The target is the protein component of ribonuclease P from Alphaproteobacteria: MTGRVETDVSDSGHQRSTRLKKRSQFLALASKGRKAPMPGLVLQALRRDDDGVARVGFTVTKKVGNSVVRNRTRRRLREAMRMVERETSLQGVDLVLIGRDGTRRRVFTDLVDDLRRALRKTDVIA

The starting design is an 89-residue minibinder: HNEELKRKFREILKKAKSVDEALDMGQDLFEDTQGAYYDKVFATRGAAEAAGSEGARALAAAIIATLEKELNSFLSLLIEFFSYLESLQ

The two are predicted to dock like this:
Amino acid sequence: MTGRVETDVSDSGHQRSTRLKKRSQFLALASKGRKAPMPGLVLQALRRDDDGVARVGFTVTKKVGNSVVRNRTRRRLREAMRMVERETSLQGVDLVLIGRDGTRRRVFTDLVDDLRRALRKTDVIA
Amino acid sequence: HNEELKRKFREILKKAKSVDEALDMGQDLFEDTQGAYYDKVFATRGAAEAAGSEGARALAAAIIATLEKELNSFLSLLIEFFSYLESLQ
């Protein structure tokens, strides 16, 4: 039975990722990360040697469109990531989601499924 | 093609008006180059799937392996380029 625990809260499925911001982190993912290209996005994943919350970056190339289109695409990727975070805890990993031209046109539920498949393919989730 | 990559970095150094601008131009080049790589991978896989032969699949694998080597060479040089720029600050 539980006795003593100063905290009984499970952080599984509750933790939000933080943002990946440094150029060196993006470059590490591009060069060393495992990659899963999907119809609606590309995922890069790199394990860390700690169990802190996941850090997630979002990139969208200029080819996708103007700043309005790129910001909307980035927002869709963030929303897909939030859906996955409601389902599972992501710890000890850095992630980058790359928006492609197809990201804009991908039905949102398919985009979330793409992200789930990419996470399984890179061994971030089971 | 390493000389072509080095030429692109030298062009950034000539055009940029500050270290911050050079970093931004390098970031743009990174995003565009990585995006083009994935676009080529998808197109190559799509063509192999449409052809459906073992020969087409083998050719696609060779093309993708070459594209990956080219991207990794670019990333190695880009890492050195950013390190150099950051040392100036």

The site spans target helices carrying R23, F26, L27, A30, S31, K62 and K63, strands carrying K35, P37, M38, V42, Q44, T59, T61 and I98, and a loop carrying R100. It mixes nonpolar surface with positive charges, and the binder faces it with its second and third helices. Every structure and binding outcome here is computed rather than measured. Mutations always refer to the binder, and each variant is built on and compared with the best design so far, called the reference.

Is the D39Y/L78Y variant better, worse or a tie? It is predicted to be worse. Binder D39 forms salt bridges with target K63 and R100, whereas the uncharged Y39 finds no lasting partner. Binder L78 rests against target L27, which Y78 only grazes. The lost charge pairing is a likely cause, though either mutation could contribute.

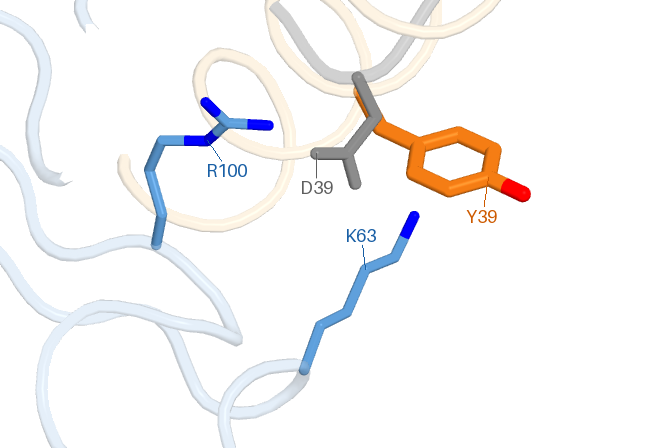
D39Y beside target K63 and R100, with the old side chain in gray, the new one in orange and target residues in blue. Dashes in these pictures mark polar contacts in a single prediction; the text counts only contacts that most of the models share.

Would F30Y/F42V make the binder better? Probably not; it looks worse in the prediction. Binder F30 packs against target F26, L27 and A30, and the tyrosine loses F26. At binder position 42, the small valine keeps target R100 but gives up P37 and M38. Binder L78 also leaves target L27. New hydrogen bonds, from binder Q27 to target R23 and from binder D32 to the backbone of target K62, apparently do not repay the lost packing.

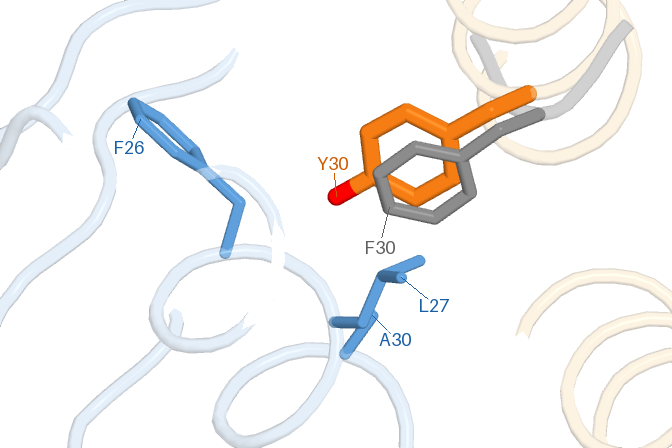
F30Y with target F26, L27 and A30.

Does L23Y/D39L cost anything in binding? Yes, the predicted loss is large. In the reference, binder L23 lies against target R23, and binder D39 pairs with target K63 and R100. The variant cannot be placed reliably on the target, so its contacts are unknown. Leucine cannot form the aspartate's salt bridges, but the bulkier tyrosine may also matter.

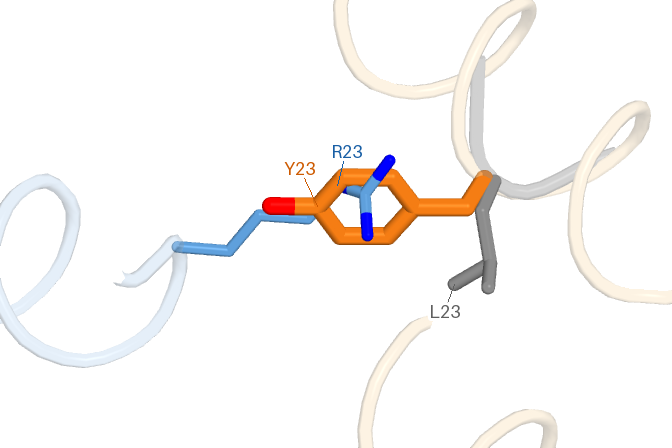
L23Y near target R23, with the variant laid onto the reference's pose.

Does Q34I/F42E favour or disfavour binding? It strongly disfavours predicted binding. Binder Q34 hydrogen-bonds to target Q44 and packs against I98; isoleucine cannot make that bond and only brushes these residues and target A30. Binder E42 gains a salt bridge with target R100 but abandons P37 and M38, while binder Y38 picks up target K35. An extra charge pair seems to be poor compensation for the lost hydrogen bond and nonpolar contact.

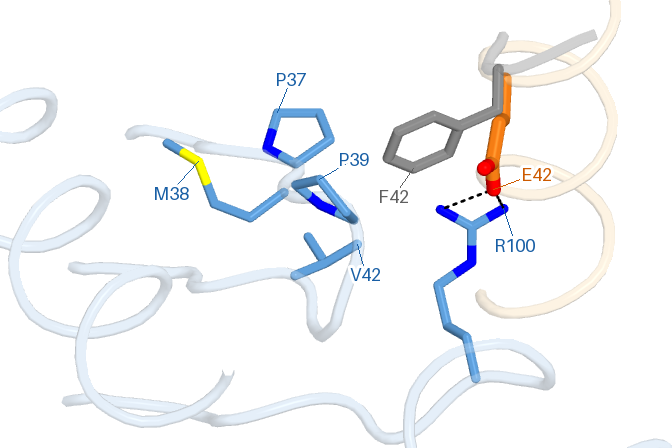
F42E with target P37, M38, P39, V42 and R100.

Is it correct to say that D28L/F30R outperforms the reference? No, it is predicted to underperform. Binder D28 loses its salt bridge with target K62, and the leucine makes no steady contact. Binder R30 keeps target L27 but loses F26 and A30, plausibly because a flexible, charged side chain suits this nonpolar patch poorly. Binder D20 and Q27 gain contacts with target R23 without rescuing the variant.

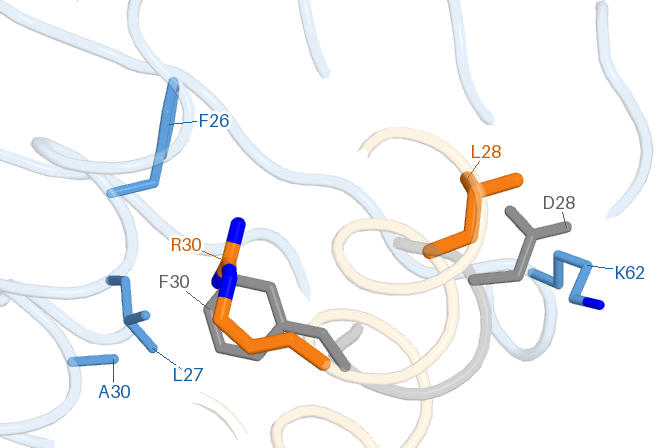
F30R and D28L with target F26, L27, A30 and K62.

Does D28G/F42W make the binder stickier? No, it is modelled as about equally sticky, and the reference stays. Glycine gives up the salt bridge with target K62. Tryptophan still covers target P37 and M38, and exchanges R100 for P39. Either both changes are tolerated or one offsets the other, so the salt bridge from binder D28 appears dispensable in this setting.

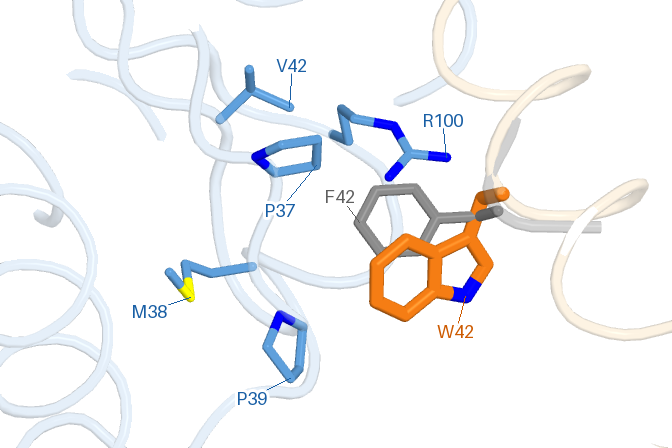
F42W with target P37, M38, P39, V42 and R100.

How does E31I/F42I rate: better, worse or a tie? Better, by prediction, and both mutations enter the reference. Binder E31 only skims target V60 and T61, whereas I31 packs against target T59 and T61, whose methyl groups suit a branched nonpolar neighbour. Binder I42 retains target P37 and R100 but loses M38. Binder D32 also gains a hydrogen bond to the backbone of target K62, and binder Y38 reaches target K35. The new packing on the threonines is a plausible source of the gain, although neither mutation is tested alone.

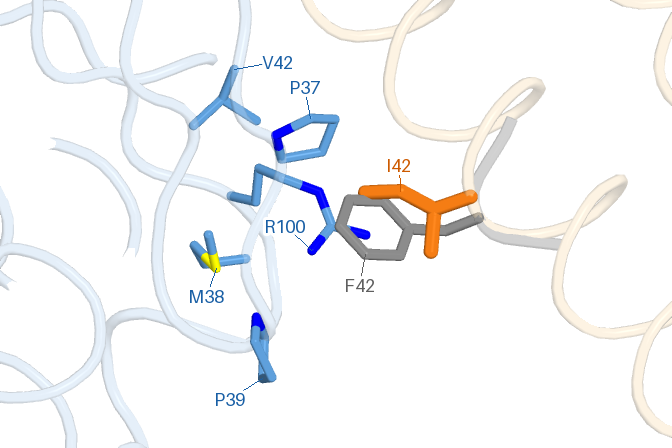
F42I with target P37, M38, P39, V42 and R100.

Would Q34F improve the binder? Probably not; the prediction is far worse. Phenylalanine removes the amide that hydrogen-bonds to target Q44 and puts a rigid ring where glutamine lay against target I98. No dependable bound arrangement emerges, so new contacts cannot be read. This single mutation shows that the position is sensitive, perhaps to both polarity and shape.

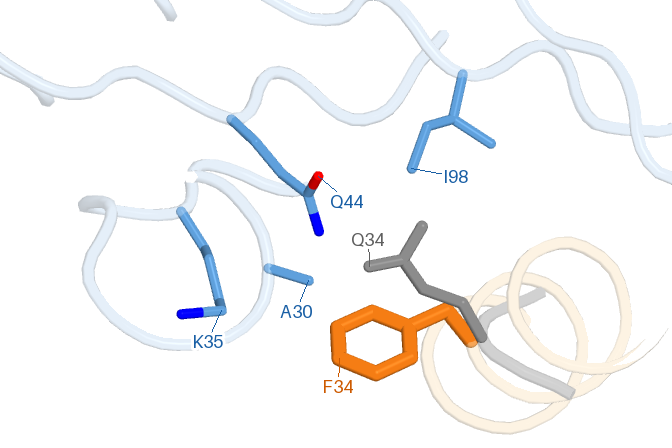
Q34F with target A30, K35, Q44 and I98.

Is there a binding cost to I79M? No, predicted binding holds, but the reference keeps isoleucine. Both side chains sit against target L27. Methionine is similarly sized and also nonpolar, which probably lets it do the same job.

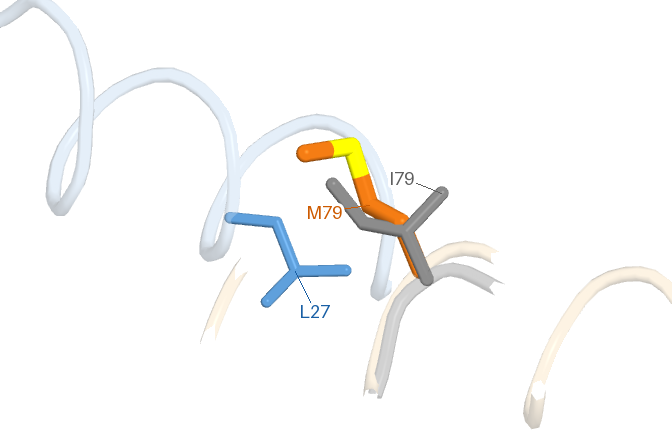
I79M with target L27.

Is binding favoured or disfavoured by F30D? It is heavily disfavoured in the prediction. The phenylalanine ring spans target F26, L27 and A30, while the short aspartate scarcely reaches L27. Binder Q34 also loses its packing against target I98. The likely problem is that a charge now faces a nonpolar patch that it can neither cover nor pair with.

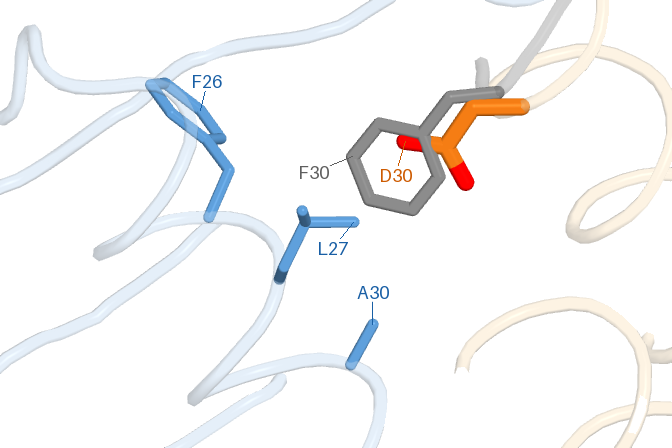
F30D with target F26, L27 and A30.

Does the Y38D variant outperform the reference? No, it is expected to bind less well. Binder Y38 lies across target K35, V42 and I98 and hydrogen-bonds to Q44. Aspartate replaces all this with a salt bridge to target K35. Binder Q34 and L78 also lose their packing against target I98 and L27, respectively. The target's strands appear to reward a broad ring with a polar tip more than a matching charge.

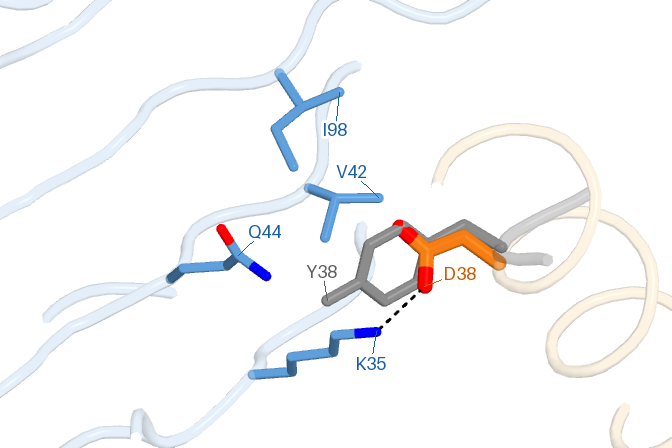
Y38D with target K35, V42, Q44 and I98.

Is the binder stickier with D28Y/F30I? No, it is predicted to be less sticky. Binder D28 lies against target K62 in this reference, but Y28 has no stable partner. Binder I30 loses target F26 and only grazes L27 and A30, suggesting that nonpolar character alone cannot replace the ring. Other contacts shift too: binder Q34 and R45 gain hydrogen bonds to the target backbone and binder I42 reaches target M38, while binder Q34 and Y38 leave target I98 and binder L75 leaves target A30. The two mutations' effects cannot be separated.

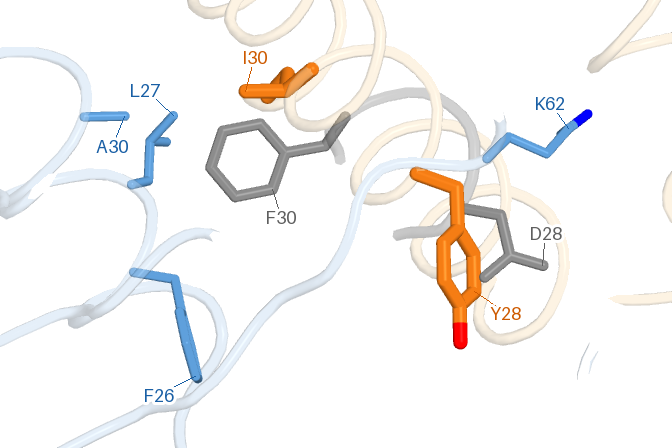
F30I and D28Y with target F26, L27, A30 and K62.

Is T44V/A58D better than the reference, worse or tied? The prediction is a tie, and neither mutation is kept. Binder position 44 is in the second helix and position 58 in the third. Neither has a steady target contact before or after, which fits the unchanged outcome.

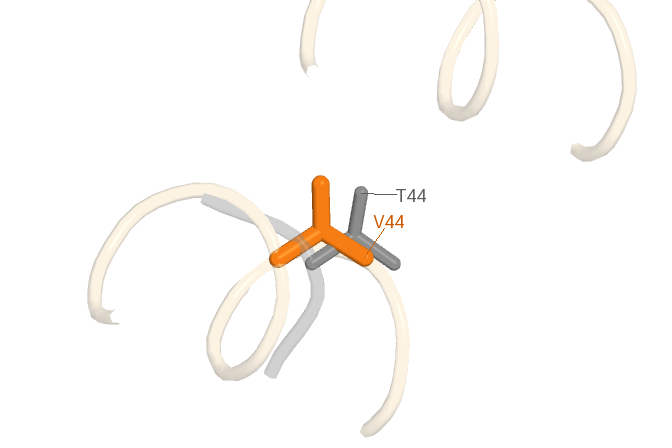
T44V, with no target residue close enough to be drawn.

Would Q27D make a better binder? Probably yes; predicted binding improves, and the mutation joins the reference. Binder Q27 only brushes target R23, whereas D27 forms a salt bridge with it. Binder D24 loses its own bridge to that arginine, and binder Q34 and L78 lose their packing against target I98 and L27, respectively. A gain despite these losses suggests that position 27 is a better place from which to offer the arginine a negative charge.

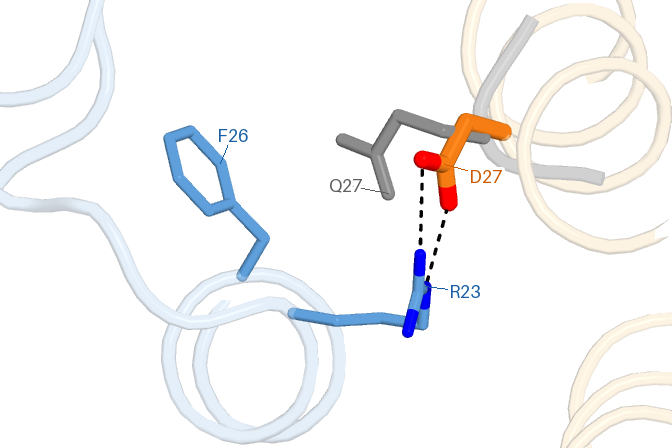
Q27D with target R23 and F26.

Does L75N cost any binding? Yes, the computed binding weakens. Binder L75, in the third helix, packs against target A30 and S31, which the polar asparagine hardly contacts. The hydrogen bond between binder Q34 and target Q44 also disappears. These small target side chains probably need a substantial nonpolar surface laid over them.

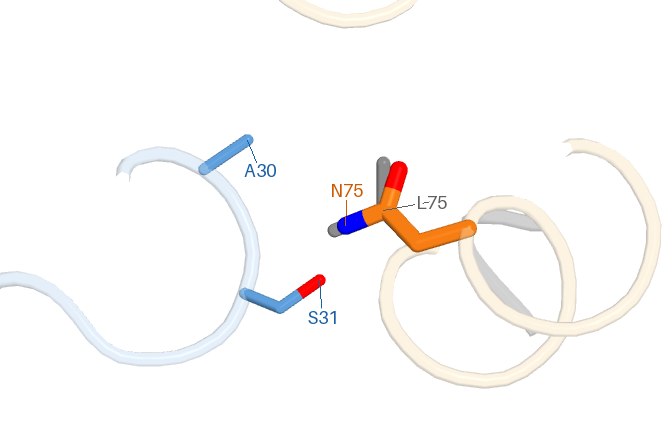
L75N with target A30 and S31.

Does L75Y/E86D favour binding or disfavour it? It is predicted to do neither, so the reference stands. Binder Y75 preserves the packing against target A30 and S31. Binder E86 has a salt bridge with target R23 that the shorter D86 loses. Elsewhere, binder R45 gains a hydrogen bond to the backbone of target P37, binder L78 regains target L27, and binder Y38 leaves target K35. These changes may be minor or may cancel.

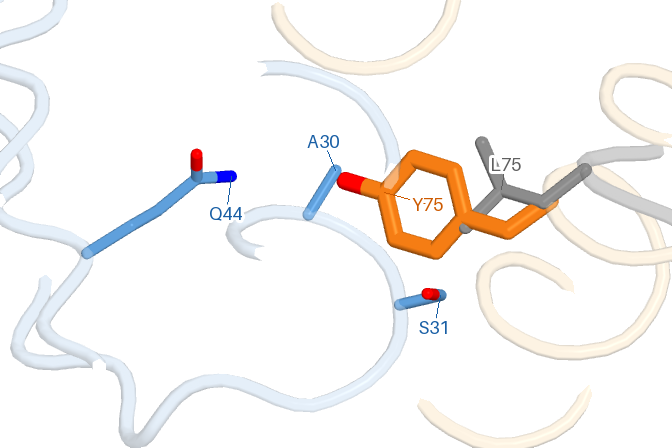
L75Y with target A30, S31 and Q44.

Is it fair to say that L71W/F74K outperforms the reference? Yes, it is predicted to bind better, and both mutations are kept. Neither binder L71 nor F74 has a steady target contact. Afterwards, binder W71 just grazes target A30 and binder K74 still has no partner. The contacts do not explain this improvement.

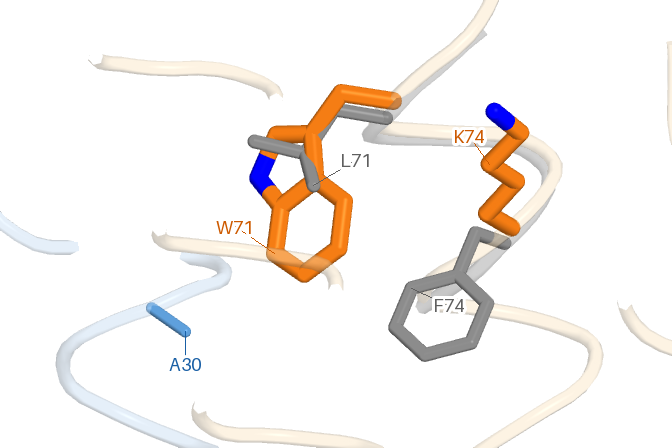
L71W and F74K with target A30.

The best design overall carries Q27D/E31I/F42I/L71W/F74K. It has a confidently modelled interface and is predicted to bind far better than the start. Its sequence is: HNEELKRKFREILKKAKSVDEALDMGDDLFIDTQGAYYDKVIATRGAAEAAGSEGARALAAAIIATLEKEWNSKLSLLIEFFSYLESLQ

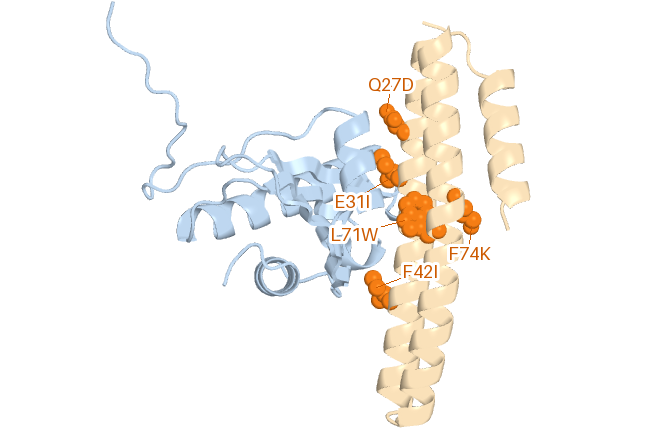
The whole final complex, with the target in pale blue, the binder in pale orange and side chains that differ from the start as orange spheres.

For this target, the predictions favour a binder whose second helix combines close packing with well-placed hydrogen bonds. Binder F30 covers target F26, L27 and A30, while binder Q34 and Y38 hydrogen-bond to target Q44, with the tyrosine ring spread over the neighbouring strands. Every variant that replaces one of these three fares worse. Isoleucines at binder positions 31 and 42 are favoured as a pair, the first against target T59 and T61 and the second against target P37 and R100. On the third helix, position 75 suits leucine and seems to accept tyrosine, and position 79 takes isoleucine or methionine. Binder W71 and K74 are favoured together for reasons that remain unclear.

Around this core, the predictions favour acidic side chains that reach the target's positive charges: binder D27 for target R23 and, on the evidence of paired mutations only, binder D39 for target K63 and R100. They argue against trading packing for charge, as with aspartate at binder position 30 or 38, against a nonpolar replacement at position 34, and against a small polar residue at position 75.